Target, a YfcL family protein: MLSEYESYLLDKIDSRVEHATDDELFAGGYLQGHITLAIAELEQENNMQLEALRARVEESIKKAIKAGELSPPDQVLVLSTWNDLVNSIN

Starting nanobody binder, numbered sequentially along its chain: EVQVVESGGGLVQPGGSLRLSCAASGFTFSDILLYTAWYRQAPGNQHERVAIILGNGKAKYPDSVKGRFTISRDNAKNTGYLQMNSLKSEDTAVYYCARYQFDRETGERYYYWGQGTQVTVSS

Modelled complex:
């Protein structure tokens, strides 16, 4: 279920906070918005697959990059953090 | 102009309660609030984070205040709160509200802190 993926991902982000660097706090907080948006969109589409979530969050981040939201180092940080999080689901 | 103002501090007896407020203003539509946190500093000590509220609304606390302190927020008013119960002399400190923010237009990140509000727990 997408709600279980959301809970897992947000709990994983949350678990990092006590020892987080400024980069990690930024990446976690930034990703949370993209994750919740992607899940809301996929639920409207009735698509509950993990692979769809992975693609939608990545698409959402890449759209933000094209809009100029992130510096080049932050682009790398956000994408690498997302890959680490989503790959931890299996 | 960006401003963060803490209020609600004061003198209280051990076992008492206080509710701190953190009012924020002067932010633009391009600002994204990543986290709100409360820190405290007693003389001669480092800053200690006593509460943080995440984007999903989940709060985290260190063991020193867990069960006694509760952070909350009212996003419509850009205001955060720290409810402090069962206060101890060790809680005496200046309390600061911090906001960690990201400006989508500049790509820059900022912490904003107010001037703090004094909490004194003394019999």
């Amino acid at each position: 279920m997408l709600s279980e993926y959301e809970s897992y991902l947000l709990d994983k982000i949350d678990s990092r906070v006590e020892h987080a660097t400024d980069d990690e706090l930024f990446a976690g907080g930034y990703l949370q918005g993209h994750i919740t948006l992607a899940i809301a969109e996929l639920e409207q589409e009735n698509n509950m697959q993990l692979e769809a979530l992975r693609a939608r969050v990545e698409e959402s981040i890449k759209k933000a990059i094209k809009a100029g939201e992130l510096s080049p180092p932050d682009q790398v940080l956000v994408l690498s953090t997302w890959n680490d999080l989503v790959n931890s689901i299996n | 102009e960006v401003q963060v103002v803490e209020s609600g501090g004061g003198l209280v007896q051990p076992g008492g309660s206080l509710r701190l407020s953190c009012a924020a203003s002067g932010f633009t539509f391009s600002d994204i609030l990543l986290y709100t946190a409360w820190y405290r500093q007693a003389p001669g000590n480092q800053h200690e984070r006593v509460a943080i509220i995440l984007g999903n609304g989940k709060a985290k606390y260190p063991d020193s205040v867990k069960g006694r302190f509760t952070i909350s927020r009212d996003n419509a008013k850009n205001t955060g709160y720290l409810q402090m119960n069962s206060l101890k002399s060790e809680d005496t400190a200046v309390y600061y509200c911090a906001r960690y923010q990201f400006d989508r237009e500049t790509g820059e990140r900022y912490y904003y802190w107010g001037q703090g509000t004094q909490v004194t727990v003394s019999s």

All structures and binding outcomes are computational predictions, not measurements.

## Step 1: positions 102 and 104

The mutations p.Phe102Met/p.Arg104Tyr alter the binder's CDR3, where Phe102 rests against target Phe26, Tyr30 and Leu70, and Arg104 against target Glu69. Carrying them, the binder is predicted to be impaired relative to the starting design, which remains the incumbent. No reliable binding geometry emerges. Losing the ring beside two target aromatics may contribute, but either mutation could be responsible.

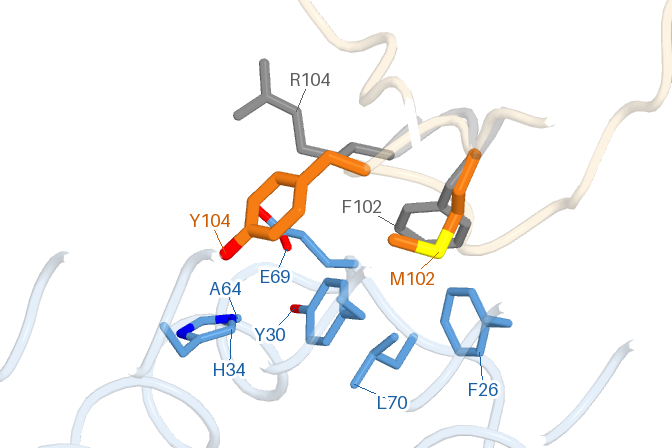
p.Phe102Met/p.Arg104Tyr overlaid on the earlier pose near target Phe26, Tyr30, Glu69 and Leu70, with old side chains gray, new ones orange and target residues blue. Here and below, any dashes link polar atoms that lie close in one sampled model; the text goes by what most predictions agree on, which may be fewer bonds.

## Step 2: positions 102 and 108

In p.Phe102His/p.Glu108Arg, the same phenylalanine changes alongside binder Glu108, which has no persistent target contact. Once these are introduced, the nanobody becomes a far tighter predicted binder and the new incumbent.

His102 keeps target Phe26 and Tyr30 and adds a hydrogen bond to the Glu69 backbone, while binder Arg108 stays unengaged. The pose shifts, with binder Tyr35 gaining a hydrogen bond to target Asp22 and binder Arg49 losing one to target Val17. A ring that both packs and hydrogen-bonds plausibly suits this site, although its effect is not isolated.

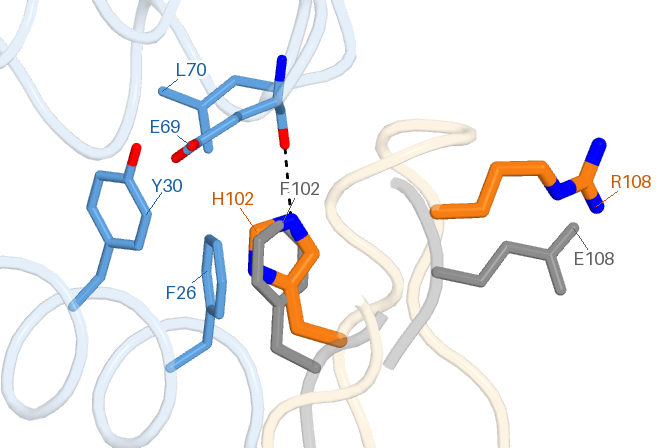
p.Phe102His/p.Glu108Arg with target Phe26, Tyr30, Glu69 and Leu70.

## Step 3: positions 107 and 109

The pair p.Gly107Lys/p.Arg109Asn replaces a glycine sharing a backbone hydrogen bond with target Ser71, and an arginine that lies against target Phe26 and forms salt bridges with Asp23 and Asp74. With these mutations, predicted binding weakens sharply. The binder cannot be placed reliably. A short, neutral asparagine probably cannot bridge both carboxylates, and losing glycine may also strain the loop.

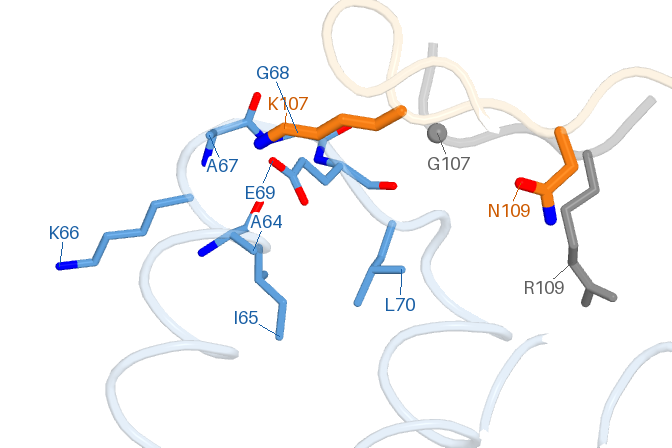
p.Gly107Lys/p.Arg109Asn overlaid on the earlier pose, with target Ala64 through Leu70.

## Step 4: positions 35 and 107

In p.Tyr35Trp/p.Gly107Phe, that glycine changes together with CDR1 Tyr35, which hydrogen-bonds to target Asp22 and contacts Leu25. In this variant, the modelled interaction is greatly weakened. Its geometry is too uncertain to assign contacts, though both larger side chains could crowd the interface.

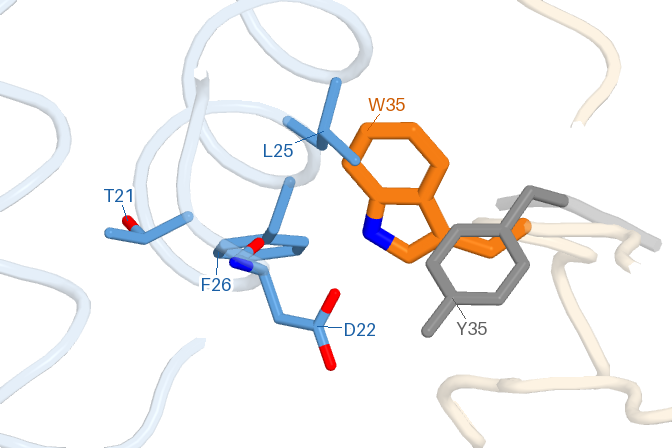
p.Tyr35Trp overlaid on the earlier pose near target Asp22, Leu25 and Phe26.

## Step 5: positions 60 and 111

The mutations p.Lys60Ile/p.Tyr111Leu replace a CDR2 lysine that hydrogen-bonds to the backbone of target Val17 and Glu18, and a CDR3 tyrosine bonded to target Asp22. The prediction reads as a gain in affinity, and the variant becomes the incumbent.

Ile60 retains the lysine's packing against target Val17 and Glu18, while binder Leu111 makes no lasting contact. A hydrophobic side chain may suit the valine surface better than a partly buried charge, but the contacts alone do not explain the gain.

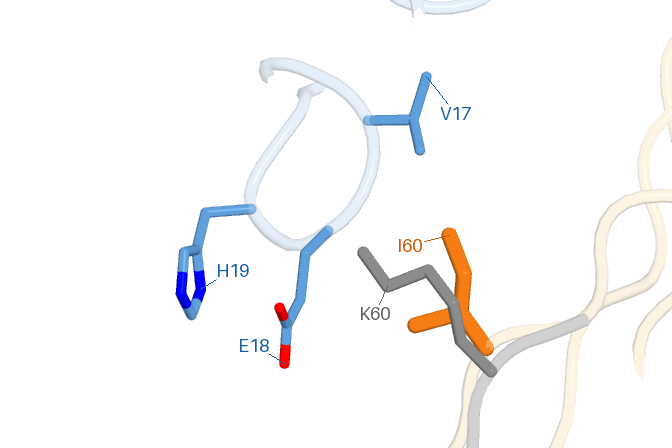
p.Lys60Ile beside target Val17, Glu18 and His19.

## Step 6: positions 54, 55 and 100

Before p.Leu54Trp/p.Gly55Ile/p.Tyr100Leu, binder Leu54 touches target Val17 and Leu25, binder Gly55 has no stable partner, and binder Tyr100 touches target Asp22. On evaluation, this variant is predicted to bind more strongly than the incumbent and replaces it.

Trp54 covers target Val17, Gly29 and Gln32 and hydrogen-bonds to Asp14. Binder Leu100 meets target Phe26, and binder Ile55 remains unengaged. Framework Arg49 gains bonds to the backbone of target Val17 and Ala20, while binder Tyr35 loses target Asp22. The indole plausibly fills space over the small glycine while donating a hydrogen bond, though the gain belongs to the mutations as a set.

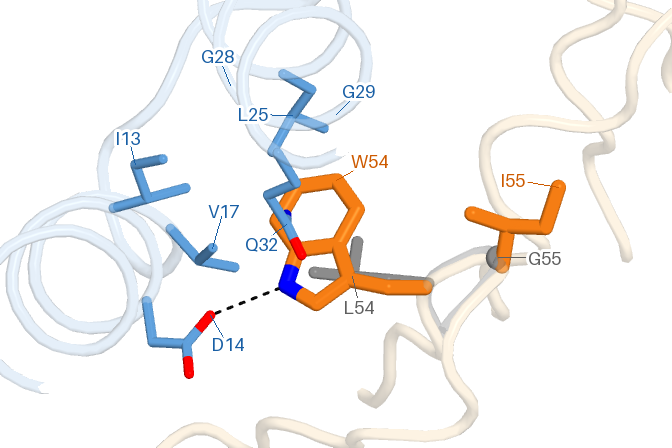
p.Leu54Trp/p.Gly55Ile near target Asp14, Val17, Gly29 and Gln32, with the old binder overlaid on the new pose.

## Step 7: positions 102 and 107

The pair p.His102Val/p.Gly107Lys removes the histidine engaging target Phe26, Tyr30 and Glu69, and the glycine now bonded to the backbone of target Gly68. Carrying both, the binder is strongly impaired in predicted binding relative to the incumbent. Val102 retains only target Phe26. Binder Lys107 touches target Gly68 and Leu70 and shares a backbone bond with Ser71. These contacts apparently cannot offset the lost ring and hydrogen bonds.

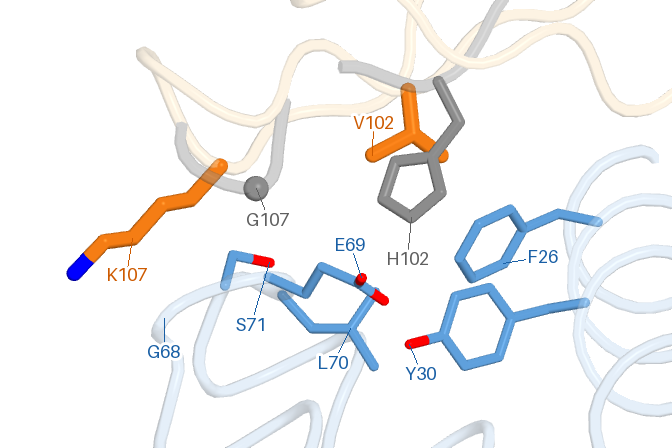
p.His102Val/p.Gly107Lys with target Phe26, Tyr30 and Gly68 through Ser71.

## Step 8: positions 56 and 109

In p.Asn56His/p.Arg109Ile, the binder gives up an asparagine hydrogen-bonded to target Gln32 and the arginine bridging target Asp23 and Asp74. Once these mutations are introduced, it becomes a much weaker predicted binder. The pose shifts, leaving His56 grazing target Asp14 and Ile109 against target Tyr30 and Gly33. Losing polar anchors in two loops probably lets the binder slide.

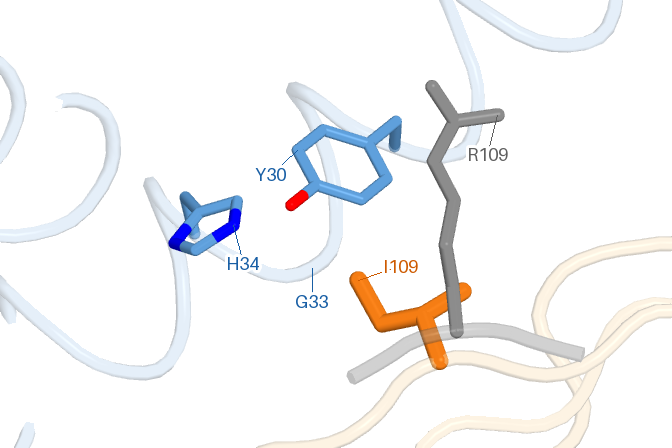
p.Arg109Ile near target Tyr30, Gly33 and His34, with the old binder overlaid on the new pose.

## Step 9: positions 54 and 106

The mutations p.Trp54Met/p.Thr106Val replace the indole spanning target Asp14, Val17, Gly29 and Gln32, and a threonine that only brushes target Gly68. With them, computed binding weakens greatly. Met54 reaches just target Val17 and Leu25, binder Val106 remains marginal, and binder Lys58 loses its salt bridge to target Asp14. Position 54 is the likelier cause, since methionine offers neither a broad face nor a hydrogen-bond donor.

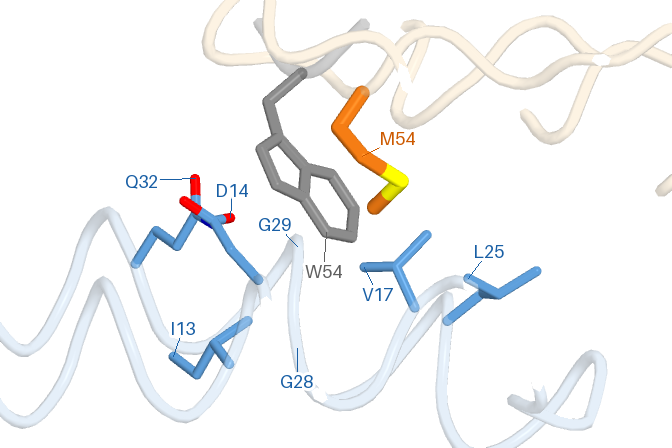
p.Trp54Met among target Asp14, Val17, Leu25, Gly29 and Gln32.

## Step 10: positions 54 and 58

In p.Trp54Arg/p.Lys58Arg, the same tryptophan changes with the lysine that forms salt bridges to target Asp11 and Asp14. In this variant, the predicted interaction is much weakened.

Arg54 pairs with target Asp14, hydrogen-bonds to Gln32 and touches Leu10, but misses Val17 and Gly29. Binder Arg58 touches target Asp14 without either salt bridge. The new charge pair seemingly cannot replace the lost packing and lysine bridges.

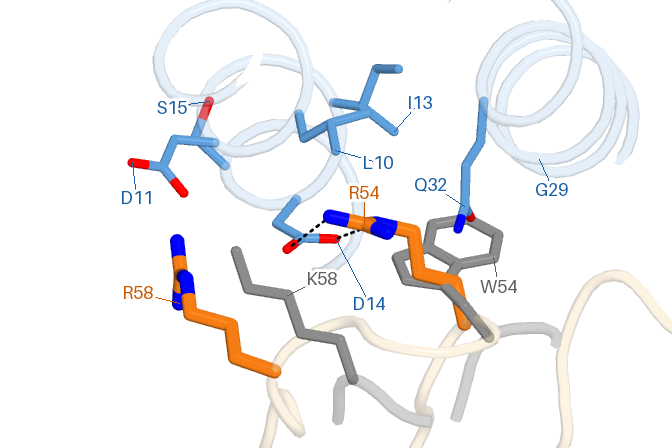
p.Trp54Arg/p.Lys58Arg near target Leu10, Asp11, Asp14 and Gln32.

## Step 11: positions 109 and 111

The pair p.Arg109Ile/p.Leu111His replaces the arginine engaging target Asp23, Phe26 and Asp74, and a leucine in faint contact with target Asp22. The expected result is a large loss of affinity. No dependable pose is found. As in step 8, isoleucine leaves the two aspartates without their positive partner, a likely contributor.

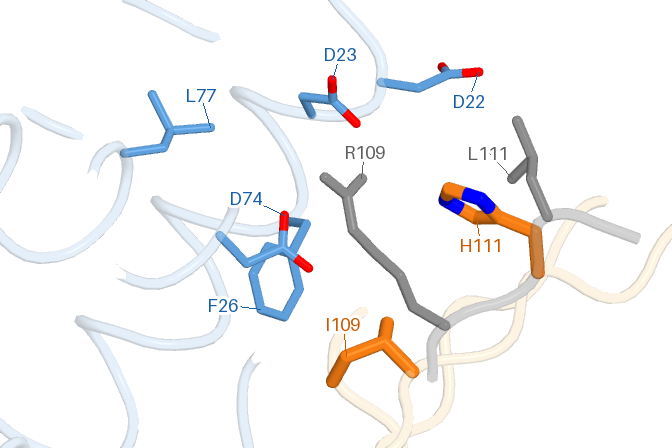
p.Arg109Ile/p.Leu111His with target Asp22, Asp23, Phe26, Asp74 and Leu77.

## Step 12: positions 54 and 106

The mutations p.Trp54Leu/p.Thr106Leu exchange the indole bonded to target Asp14 and the threonine at the edge of target Gly68. When evaluated, this binder is predicted to bind far more weakly than the incumbent. Leu54 touches only target Val17, while binder Leu106 still just skims target Gly68. Because leucine is the starting residue at 54, this supports a contribution from tryptophan in step 6, without isolating it.

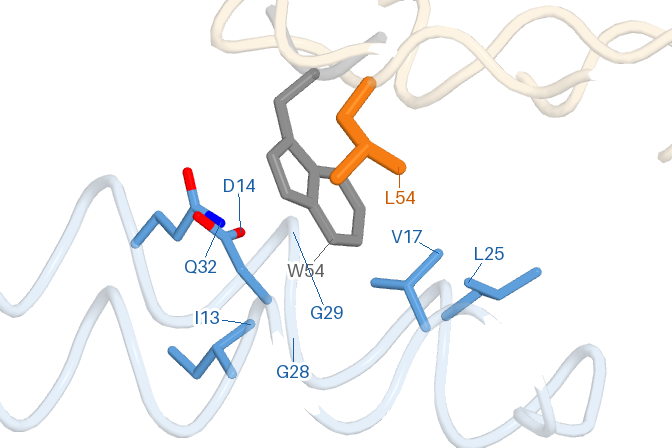
p.Trp54Leu among target Asp14, Val17, Leu25, Gly29 and Gln32.

## Step 13: positions 54 and 60

In p.Trp54Tyr/p.Ile60Pro, both outgoing residues contact target Asp14 and Val17. Carrying these mutations, the binder is severely impaired in modelled binding.

Tyr54 packs broadly across target Ile13, Val17, Leu25, Gly28, Gly29 and Gln32, and hydrogen-bonds to the Leu25 backbone instead of Asp14. Binder Pro60 keeps only target Val17. Broad packing thus appears insufficient here: the lost aspartate contacts or proline's backbone constraint may outweigh it.

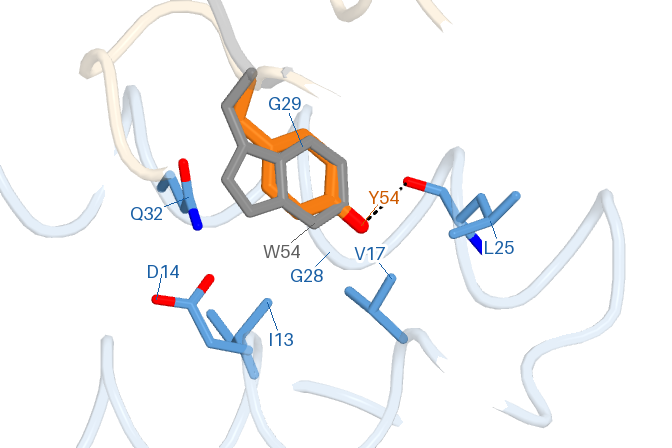
p.Trp54Tyr among target Ile13, Asp14, Val17, Leu25, Gly29 and Gln32.

## Step 14: positions 58 and 109

The pair p.Lys58Asn/p.Arg109Phe removes the lysine paired with target Asp11 and Asp14 and the arginine paired with target Asp23 and Asp74. Once it is introduced, the nanobody becomes a far weaker predicted binder. It docks differently, with Asn58 hydrogen-bonded to target Asp74 and Phe109 against target Ile13 and Gln32. This suggests that the two positive charges help set the binder's orientation.

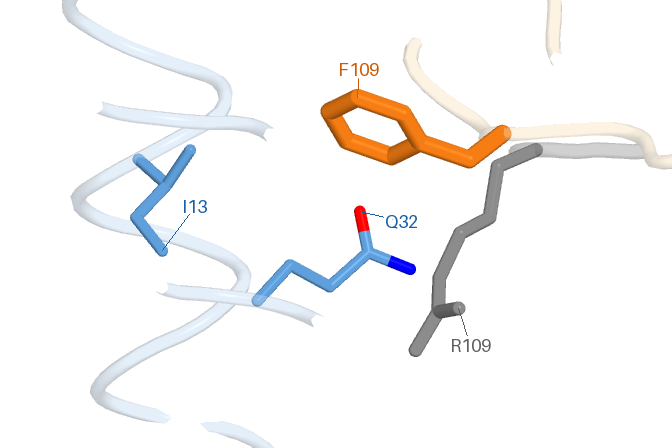
p.Arg109Phe near target Ile13 and Gln32, with the old binder overlaid on the new pose.

## Step 15: positions 58, 60 and 104

The mutations p.Lys58Tyr/p.Ile60Phe/p.Arg104Lys replace that same lysine, the isoleucine against target Asp14 and Val17, and the arginine against target Glu69. With all three, predicted binding weakens. Binder Phe60 and Lys104 preserve their predecessors' contacts, but Tyr58 scarcely reaches target Asp14. The missing salt bridges are the most plausible cause.

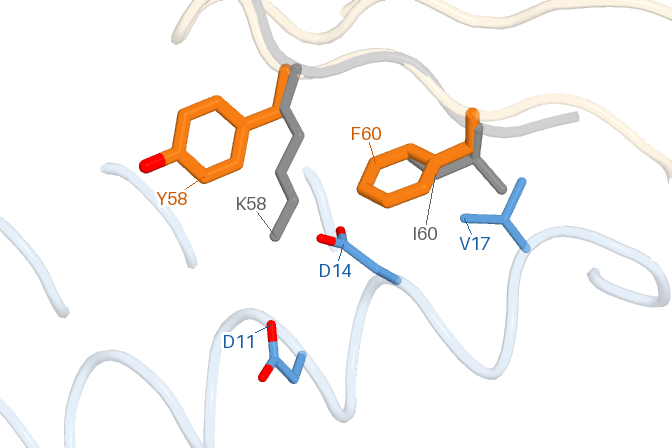
p.Lys58Tyr/p.Ile60Phe beside target Asp11, Asp14 and Val17.

## Step 16: positions 54 and 109

In p.Trp54Ser/p.Arg109His, the binder loses the indole over target Val17, Gly29 and Gln32 and the arginine between target Asp23 and Asp74. In this variant, the computed interaction is greatly weakened. The pose shifts, and Ser54 merely grazes target Gln32. Binder His109 keeps target Phe26 and hydrogen-bonds to both aspartates, but forms no salt bridges. Lost packing and lost charge may both contribute.

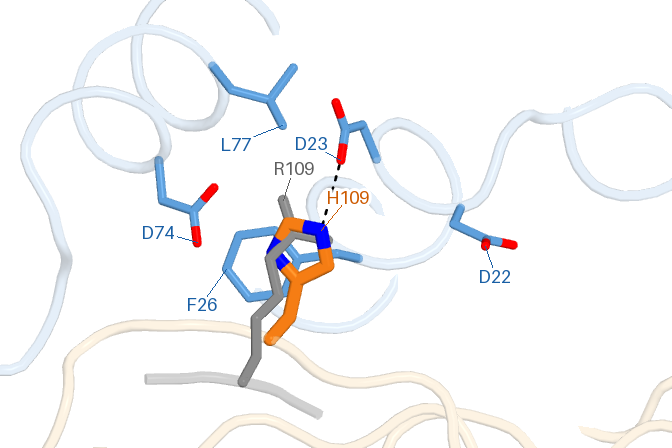
p.Arg109His with target Asp22, Asp23, Phe26, Asp74 and Leu77.

## Step 17: positions 102 and 109

The pair p.His102Phe/p.Arg109Tyr replaces the histidine bonded to target Glu69 and the arginine paired with target Asp23 and Asp74. On evaluation, this binder is expected to bind far more weakly than the incumbent. Its placement is unresolved. Both new side chains are aromatic, but they probably cannot make up for the missing hydrogen bond and positive charge.

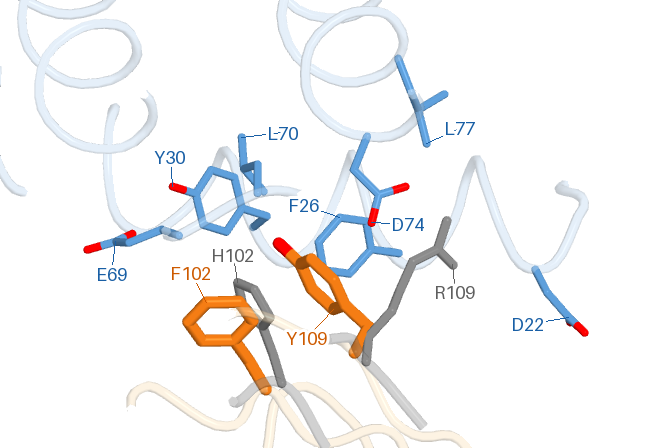
p.His102Phe/p.Arg109Tyr overlaid on the earlier pose near target Phe26, Tyr30, Glu69 and Asp74.

## What the predictions favor

The best design is the incumbent from step 6, which carries p.Leu54Trp/p.Gly55Ile/p.Lys60Ile/p.Tyr100Leu/p.Phe102His/p.Glu108Arg/p.Tyr111Leu. Its interface is confidently modelled, and its predicted binding is far better than that of the starting design.

Final sequence: EVQVVESGGGLVQPGGSLRLSCAASGFTFSDILLYTAWYRQAPGNQHERVAIIWINGKAIYPDSVKGRFTISRDNAKNTGYLQMNSLKSEDTAVYYCARLQHDRETGRRYLYWGQGTQVTVSS

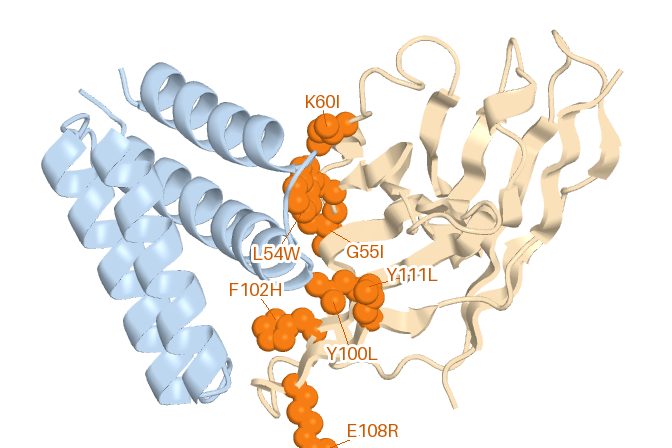
The final complex, with the target pale blue, the binder pale orange and side chains that differ from the start as orange spheres.

The predictions favor a binder that meets both of the target's acidic patches with positive charge: Lys58 at target Asp11 and Asp14, and Arg109 at target Asp23 and Asp74. They also favor two rings that combine packing with a specific hydrogen bond. Binder Trp54 covers target Val17, Gly29 and Gln32 while bonding to Asp14, and binder His102 meets target Phe26 and Tyr30 while bonding to the Glu69 backbone.

In support, binder Ile60 and Leu100 supply aliphatic packing, Asn56 bonds to target Gln32, and binder Arg49 and Gly107 engage the target's backbone. Binder Ile55, Arg108 and Leu111 make little or no contact, so their value is unknown.

Every step combines mutations, so preferences at single positions remain inferences. Within that limit, the predictions argue against neutralizing binder position 58 or 109, placing a large residue at 107, or trading the rings at 54 and 102 for side chains that reproduce only part of their packing and hydrogen bonding.